A glutamate sits in a loop of our target, a Crp/Fnr family transcriptional regulator from Hyphomicrobiales, placing a negative charge beside strands that carry leucine and aromatic side chains. This is the site our binder, a nanobody, faces. Every structure and every effect on binding here comes from computation, and none has been measured.

Here is the target: MGYSPVEASCHSGRFRNMIAIMFSDLAPLLKGLDRRHLGFQPGETVFRQGDPVRYIFMVTGGAIDLVRHQASGASLVLQHAGPGTMLAEASIDSPTYHCAAVAVSSSTAWAVSKREFLNRLAQNPTLGLALIRHFAHELQNARFHAEILSMKTVAERLDAWIAWRGPPPSKGQWVRLAAELSVSPESLYREIAKRN

And here is the starting nanobody: QVQLVESGGALVQPGGSLRLSCAASGFTFSDVIMRWYRQAPGKEREWVAGINLFLGTTSYEDSVKGRFTISRDDARNTVYLQMNSLKPEDTAVYYCAKPDVDGDGLQTYYWGQGTQVTVSS

The predicted pose of the binder on its target:
Amino acid sequence: MGYSPVEASCHSGRFRNMIAIMFSDLAPLLKGLDRRHLGFQPGETVFRQGDPVRYIFMVTGGAIDLVRHQASGASLVLQHAGPGTMLAEASIDSPTYHCAAVAVSSSTAWAVSKREFLNRLAQNPTLGLALIRHFAHELQNARFHAEILSMKTVAERLDAWIAWRGPPPSKGQWVRLAAELSVSPESLYREIAKRN
Amino acid sequence: QVQLVESGGALVQPGGSLRLSCAASGFTFSDVIMRWYRQAPGKEREWVAGINLFLGTTSYEDSVKGRFTISRDDARNTVYLQMNSLKPEDTAVYYCAKPDVDGDGLQTYYWGQGTQVTVSS
């Protein structure tokens, strides 16, 4: 079965199924590689900004933040990564990590040797295609997020999100949705209330 | 069999220093993450510091940053916790731990027996 970013269903399960489909495309193709399944405590560093890239990581549980440490001493969270997310995949072509990664909850991840990952990639065209599809999806998501951020109103952002991802998730997921739209939870709650 | 043996716990005065050791056996030392936890009376066990022995990264709980340093001696398969500027709040049983992730993705732990650190005038 090929890559399938969208389920036929138009409910919150579609959002989760897209993540599971991405993970299922890559994880089987990494079977047999020398890899370690690591567990992290909240606050524990997975890798540091500037360290040599020796490993690629795949989150299997919990949440890990990608953090940029700025010269001012401030830290910027660039990504909140959940299960099914590759960390440092952009670092495949870089000698050093461009961000730090820090666990924000009890988390697990596969650590796969970069060298062995690249060897598998050279020997297995199916892995190469899966990776290209993954990056194409990440690019589309980044472009969509940039489009959302260009809009001025919560209503516009929510409409665009619904057009892209389908009906909004259940109320328990609205804090996450608000973060995805870069609006306050209160603003999102008001907008959803207007539509009922 | 995985074995972790802590040592070095003692009674010290506030502002003092102490080094804890965790001698490890039963696994490849350089392939794992090792951690220190502590448990004060009536409190939950809390994470203190961690070292990834194959990546070399270290991490610390905020209240101990700048005072505690985790390190390793590969020749002795030993992890250390250097504790400086000790405070009464640091009084606890300190545990060395080796996390493991089972086939279902659940974190489990191998624990040492613990070593008592008491900071009191």

We number each chain sequentially, without an antibody scheme, which makes that target glutamate Glu44. Each step makes replacements in the working design, our best nanobody so far, and is compared with it.

## Step 1: Gly50Asn/Thr57Asn

We begin in CDR2, where Gly50 grazes target Glu44 and Thr57 rests against target Phe47 and Arg48. With asparagine at both positions, the variant underperforms in silico. No reliable binding arrangement emerges, so crowding near the target loop is only a guess.

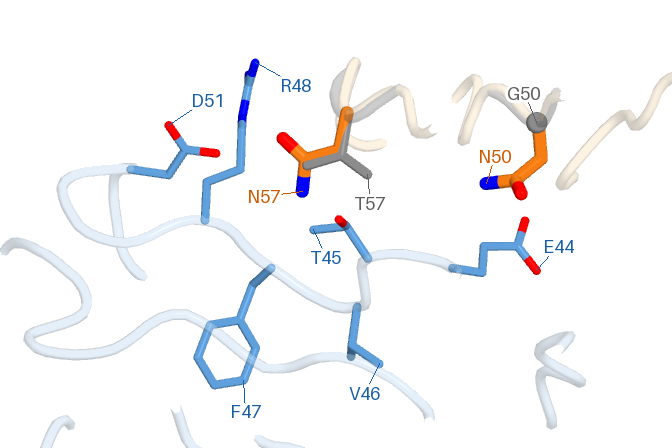
Gly50Asn/Thr57Asn is overlaid on the earlier pose near target Glu44, Phe47 and Arg48, with old side chains gray, new ones orange and target residues blue. These views use one predicted model apiece and draw its polar contacts as dashes; the description keeps to bonds found in a majority of the models.

## Step 2: Leu55Tyr/Ser59His

Also in CDR2, Leu55 lies against target Tyr55 and Phe57, while Ser59 touches target Glu44 and Thr45 and hydrogen-bonds to the latter's backbone. The predicted effect is negative. The variant's placement is uncertain, but either ring may be too bulky.

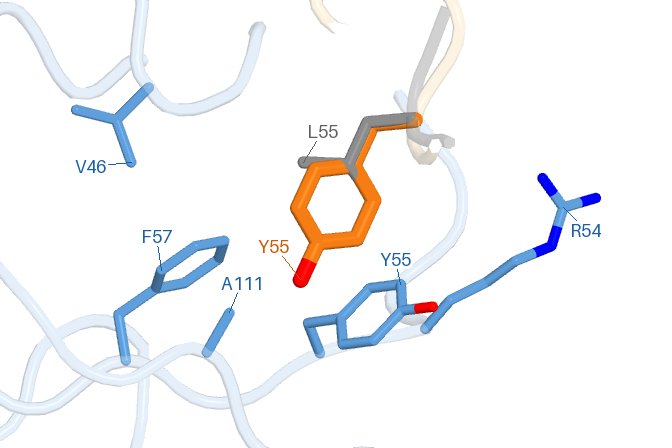
Leu55Tyr is overlaid on the earlier pose near target Tyr55 and Phe57.

## Step 3: Arg35Leu/Asp102Lys

Arg35 in CDR1 forms a salt bridge with target Glu44, hydrogen-bonds to the target's Gly39 backbone and touches its Phe40 and Gln41. Asp102 in CDR3 has no lasting contact. The pair is predicted to destabilize the complex. We get no dependable pose, but leucine can supply neither of arginine's polar interactions, a likely cost.

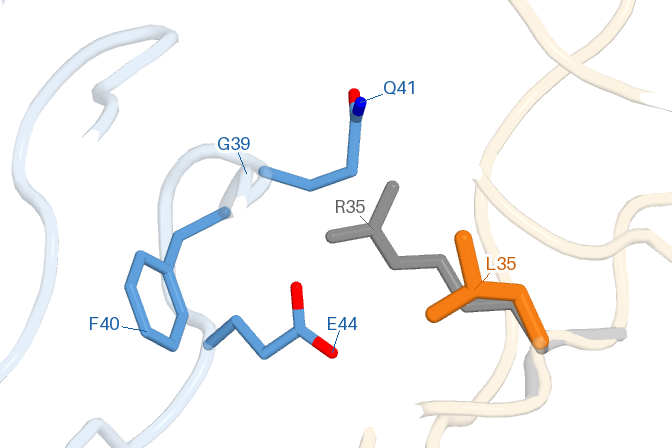
Arg35Leu is overlaid on the earlier pose near target Gly39 and Glu44.

## Step 4: Leu106Lys

Leu106 in CDR3 makes no consistent contact with the target. The lysine variant outperforms the start in silico and becomes the working design. Lysine finds no partner either, though binder Phe54 now reaches target Ala111. A charge may suit an exposed position better, but the contacts offer little explanation.

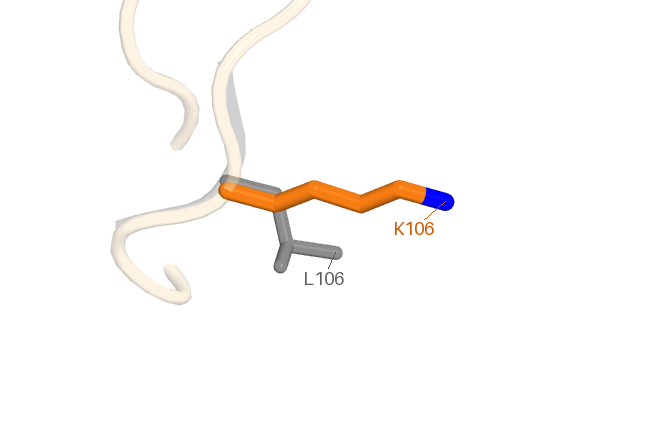
Leu106Lys appears with no target residue close enough to draw.

## Step 5: Ile33Trp

Ile33 in CDR1 nestles against target Leu38 and Phe40. Tryptophan here is predicted to be severely damaging. The nanobody no longer settles convincingly on the target, which suggests that the large indole lacks room, however hydrophobic its neighbours are.

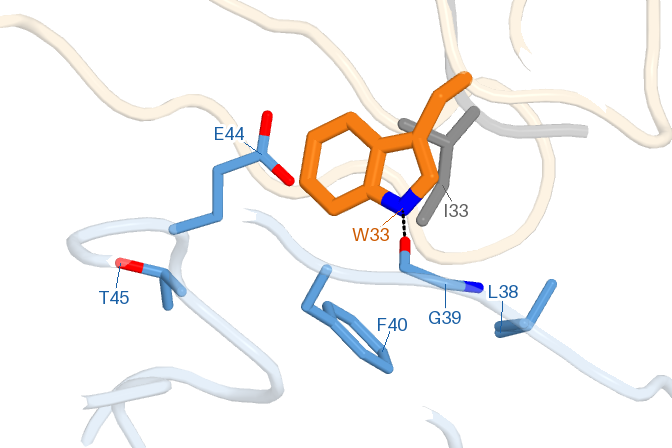
Ile33Trp is shown with target Leu38, Gly39 and Phe40.

## Step 6: Thr57Leu/Val101Asn

Thr57 leans on target Arg48, and Val101 in CDR3 covers target His37, Leu38 and Thr108. The predicted effect is strongly negative, with no trustworthy geometry to inspect. Asparagine may be too polar for valine's patch of strand, or leucine too large beside the target loop.

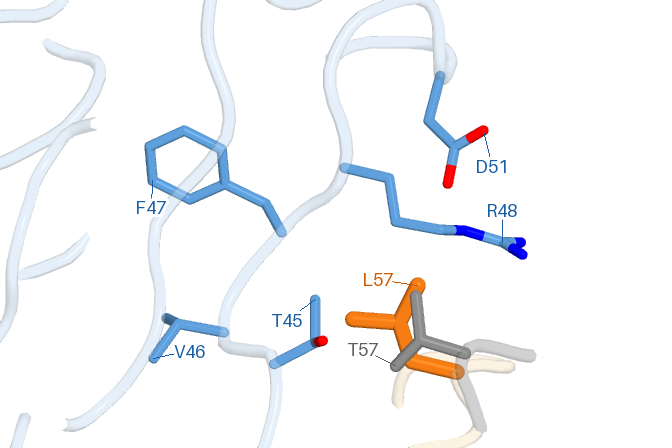
Thr57Leu is shown with target Thr45, Phe47 and Arg48.

## Step 7: Val32Ala/Gly103Pro

Neither Val32 in CDR1 nor Gly103 in CDR3 stays in touch with the target. Together, the replacements are predicted to be advantageous, and we carry both forward.

Neither new residue makes a steady contact, but others shift. Binder Leu55 gains target Leu38 and Phe40, and binder Thr57 hydrogen-bonds to the target's Thr45 backbone. Meanwhile, binder Ile33 loses target Phe40, and binder Phe54 loses target Ala111. Proline may stiffen CDR3 usefully, though we cannot separate its contribution from alanine's.

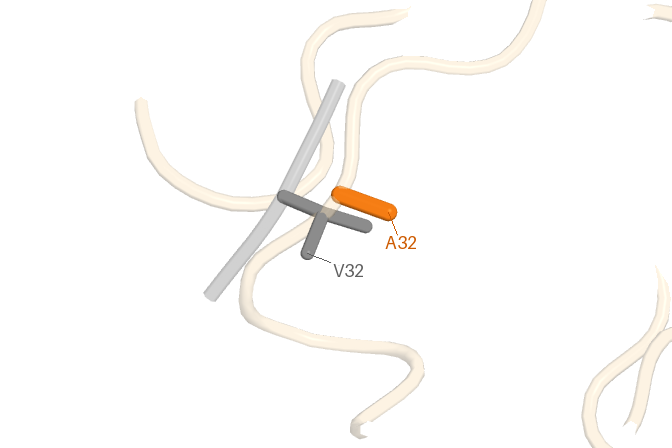
Val32Ala appears with no target residue within drawing range.

## Step 8: Thr58Ile/Ser59Arg

In CDR2, Thr58 brushes target Thr45 and Arg48, while Ser59 sits against target Glu44 and bonds to the Thr45 backbone. This variant underperforms badly in silico and cannot be placed with confidence. Arginine near a glutamate sounds attractive, but its length may outweigh any benefit from charge.

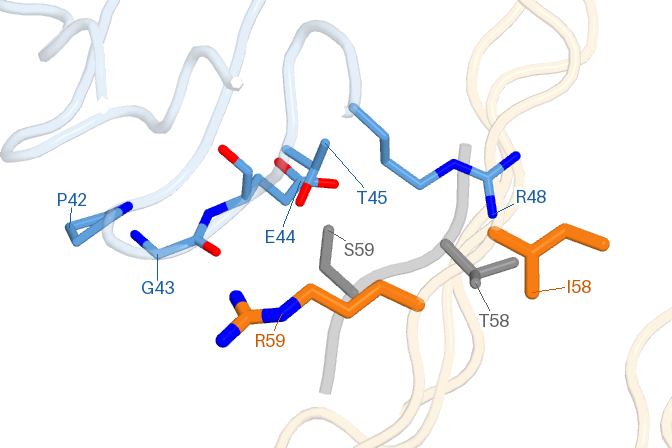
Thr58Ile/Ser59Arg is shown with target Glu44, Thr45 and Arg48.

## Step 9: Phe54Glu/Tyr109Asn

Phe54 in CDR2 presses against target Arg36, Leu38 and Tyr55, and Tyr109 in CDR3 now just reaches target Gln41. The replacements are predicted to destabilize the complex greatly.

Yet the new glutamate forms a salt bridge with target Arg36 and a hydrogen bond to target Tyr55, and binder Asp31 and Trp47 gain hydrogen bonds too. Against that, the asparagine has no stable partner, binder Leu55 loses target Phe40, and binder Thr57 loses its backbone bond. Polar groups must shed water to pair up, so the added bonds may not repay these losses.

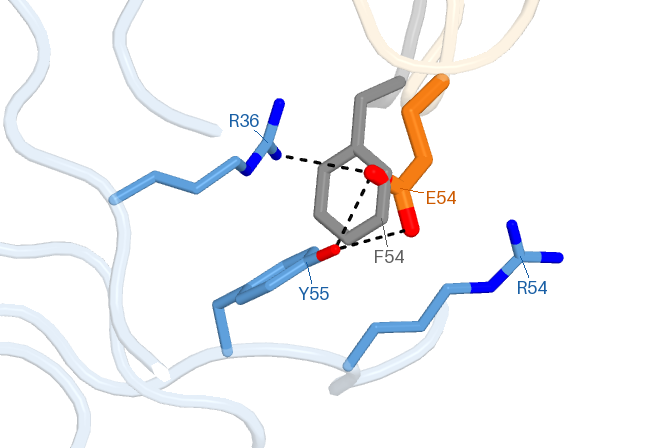
Phe54Glu is shown near target Arg36 and Tyr55, with the old binder overlaid on the new pose.

## Step 10: Arg35Asn/Ser59Leu

Arg35 and Ser59 both meet target Glu44, and they bond to the target backbone at Gly39 and Thr45, respectively. Replacing them is predicted to be highly damaging. Lacking a credible pose, we can only infer that asparagine misses arginine's reach and charge, while leucine misses serine's hydroxyl.

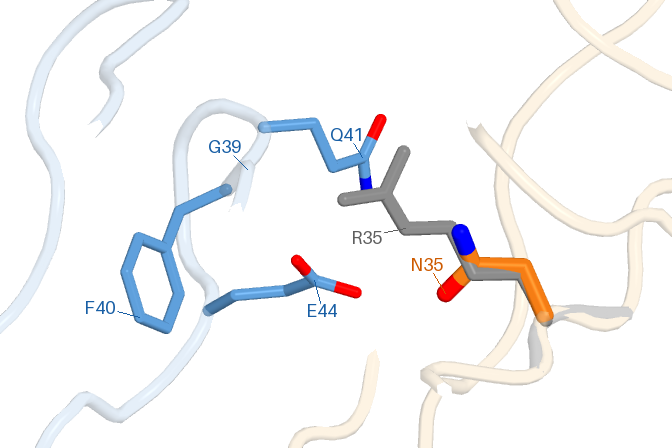
Arg35Asn is overlaid on the earlier pose near target Gly39, Gln41 and Glu44.

## Step 11: Gly56Thr/Ser59Phe

Gly56 in CDR2 skims target Arg48, and Ser59 holds the target's Thr45 backbone. The predicted effect is sharply negative, and the binding mode is unresolved. Phenylalanine cannot make serine's hydrogen bond, and threonine may strain a turn that glycine allows.

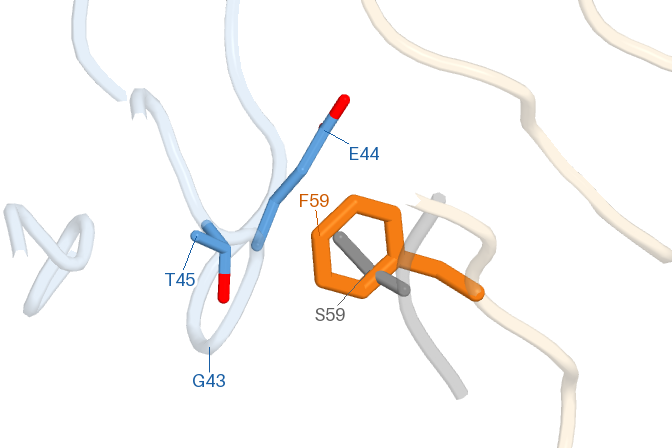
Ser59Phe is shown with target Gly43, Glu44 and Thr45.

## Step 12: Asn52Pro

Asn52 in CDR2 has only glancing contact with target Leu38 and Phe40. The proline variant underperforms by a wide margin in silico, with no clear docking position. Proline restricts the backbone and removes its amide hydrogen, so it may distort the loop presenting binder Phe54 and Leu55.

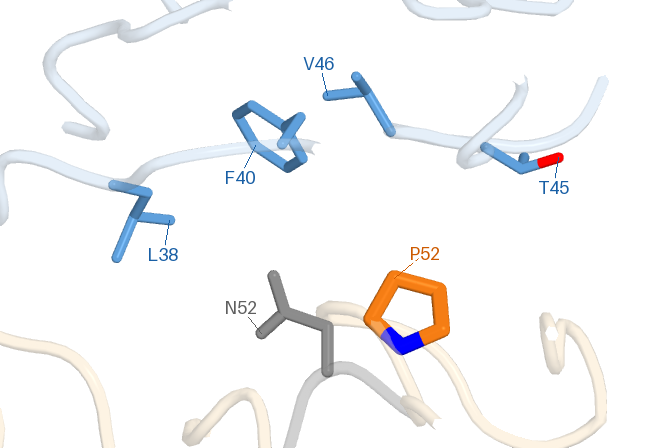
Asn52Pro is shown with target Leu38 and Phe40.

## Step 13: Leu53Gly/Thr108Lys

Binder Leu53 in CDR2 and Thr108 in CDR3 both lack persistent target contacts. The pair is predicted to be tolerated, with essentially no change, so the working design stays as it is. The new residues also leave the target alone, which probably explains the indifference.

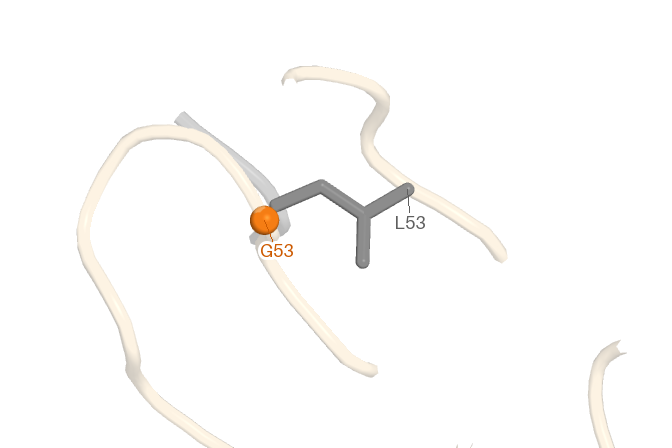
Leu53Gly appears with no target residue near enough to include.

## Step 14: Ile33Trp/Val101Glu

Ile33 now only grazes target Leu38, Gly39 and Glu44, while Val101 still covers target His37, Leu38 and Thr108. This combination is predicted to destabilize the complex severely and yields no reliable structure. Tryptophan was already costly alone, so we cannot tell what harm the glutamate adds.

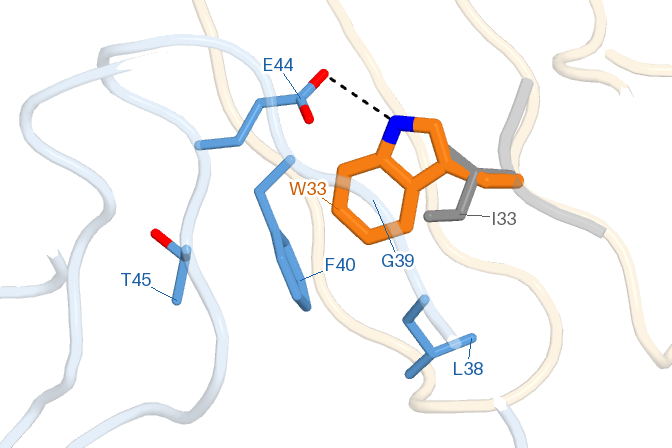
Ile33Trp is shown with target Leu38, Gly39 and Glu44.

## Step 15: Ile33Asn/Pro99Val

We return to Ile33 and its light contacts, this time alongside CDR3's Pro99, which has no regular target partner. The predicted effect is positive, and both replacements join the working design.

The asparagine hydrogen-bonds to the target's Gly39 backbone, while the valine makes no lasting contact. Binder Pro103 gains target His37, although binder Phe54 leaves target Leu38 and binder Gln107 loses target Gly39 and a bond to the Phe40 backbone. A compact amide plausibly suits this stretch of backbone better than isoleucine or tryptophan, but a reshaped CDR3 could also be responsible.

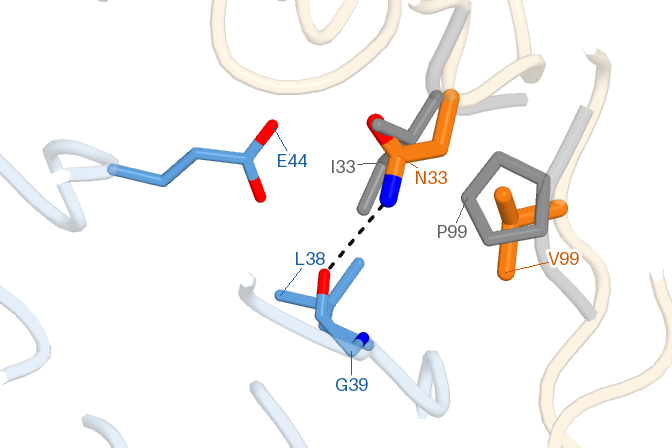
Ile33Asn/Pro99Val is shown with target Leu38, Gly39 and Glu44.

## Step 16: Leu55Gln/Tyr109Phe

Leu55 sits among target Leu38, Phe40, Tyr55 and Phe57, and Tyr109 hydrogen-bonds to target Gln41. The variant underperforms in silico. Glutamine keeps only target Tyr55, phenylalanine lacks the hydroxyl for the Gln41 bond, and binder Thr57 loses its backbone bond. Binder Phe54 and Ser59 pick up some packing, apparently too little to compensate.

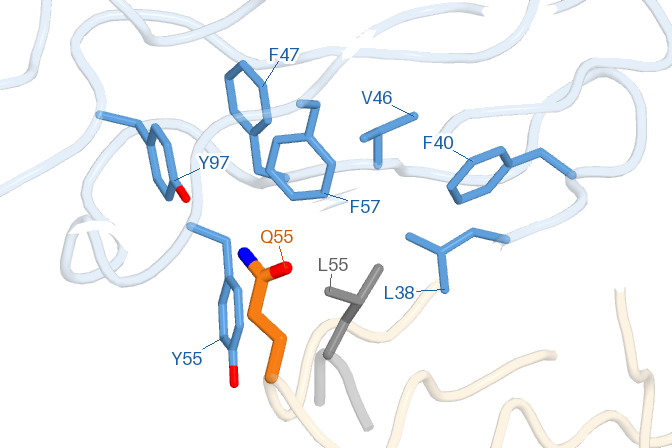
Leu55Gln is shown with target Leu38, Phe40, Tyr55 and Phe57.

## What this target asks of a binder

The best design overall comes from step 15 and carries Val32Ala/Ile33Asn/Pro99Val/Gly103Pro/Leu106Lys. It far outperforms the start in silico, with moderate confidence in its modelled interface.

Its sequence is: QVQLVESGGALVQPGGSLRLSCAASGFTFSDANMRWYRQAPGKEREWVAGINLFLGTTSYEDSVKGRFTISRDDARNTVYLQMNSLKPEDTAVYYCAKVDVDPDGKQTYYWGQGTQVTVSS

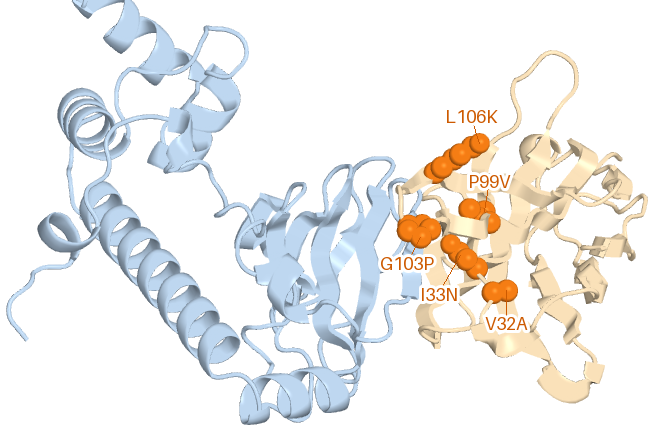
The whole final complex shows the target in pale blue and the binder in pale orange, with side chains that differ from the start as orange spheres.

Along the target's Gly39 to Thr45 stretch, the predictions favor polar side chains of the right length. Binder Arg35 pairs with target Glu44 and joins binder Asn33 on the Gly39 backbone. The small hydroxyl residues Thr57 and Ser59 of the binder hold the target's Thr45 backbone, and binder Tyr37 and Tyr109 bond to target Gln41, with binder Trp47 packed alongside.

On the strands, they favor mostly nonpolar binder residues: Leu55 in the target's aromatic patch, Phe54 against target Arg36 and Tyr55, and Val101 and Pro103 at target His37. Binder Asp31 adds a salt bridge to target Arg36. Positions without direct contact can matter too, as Leu106Lys suggests.

The predictions argue most directly against tryptophan at binder position 33 and proline at 52. From paired replacements only, they also discourage enlarging binder Thr57 or Ser59, shortening Arg35, and making Phe54, Leu55 or Val101 polar, even when a new salt bridge is on offer.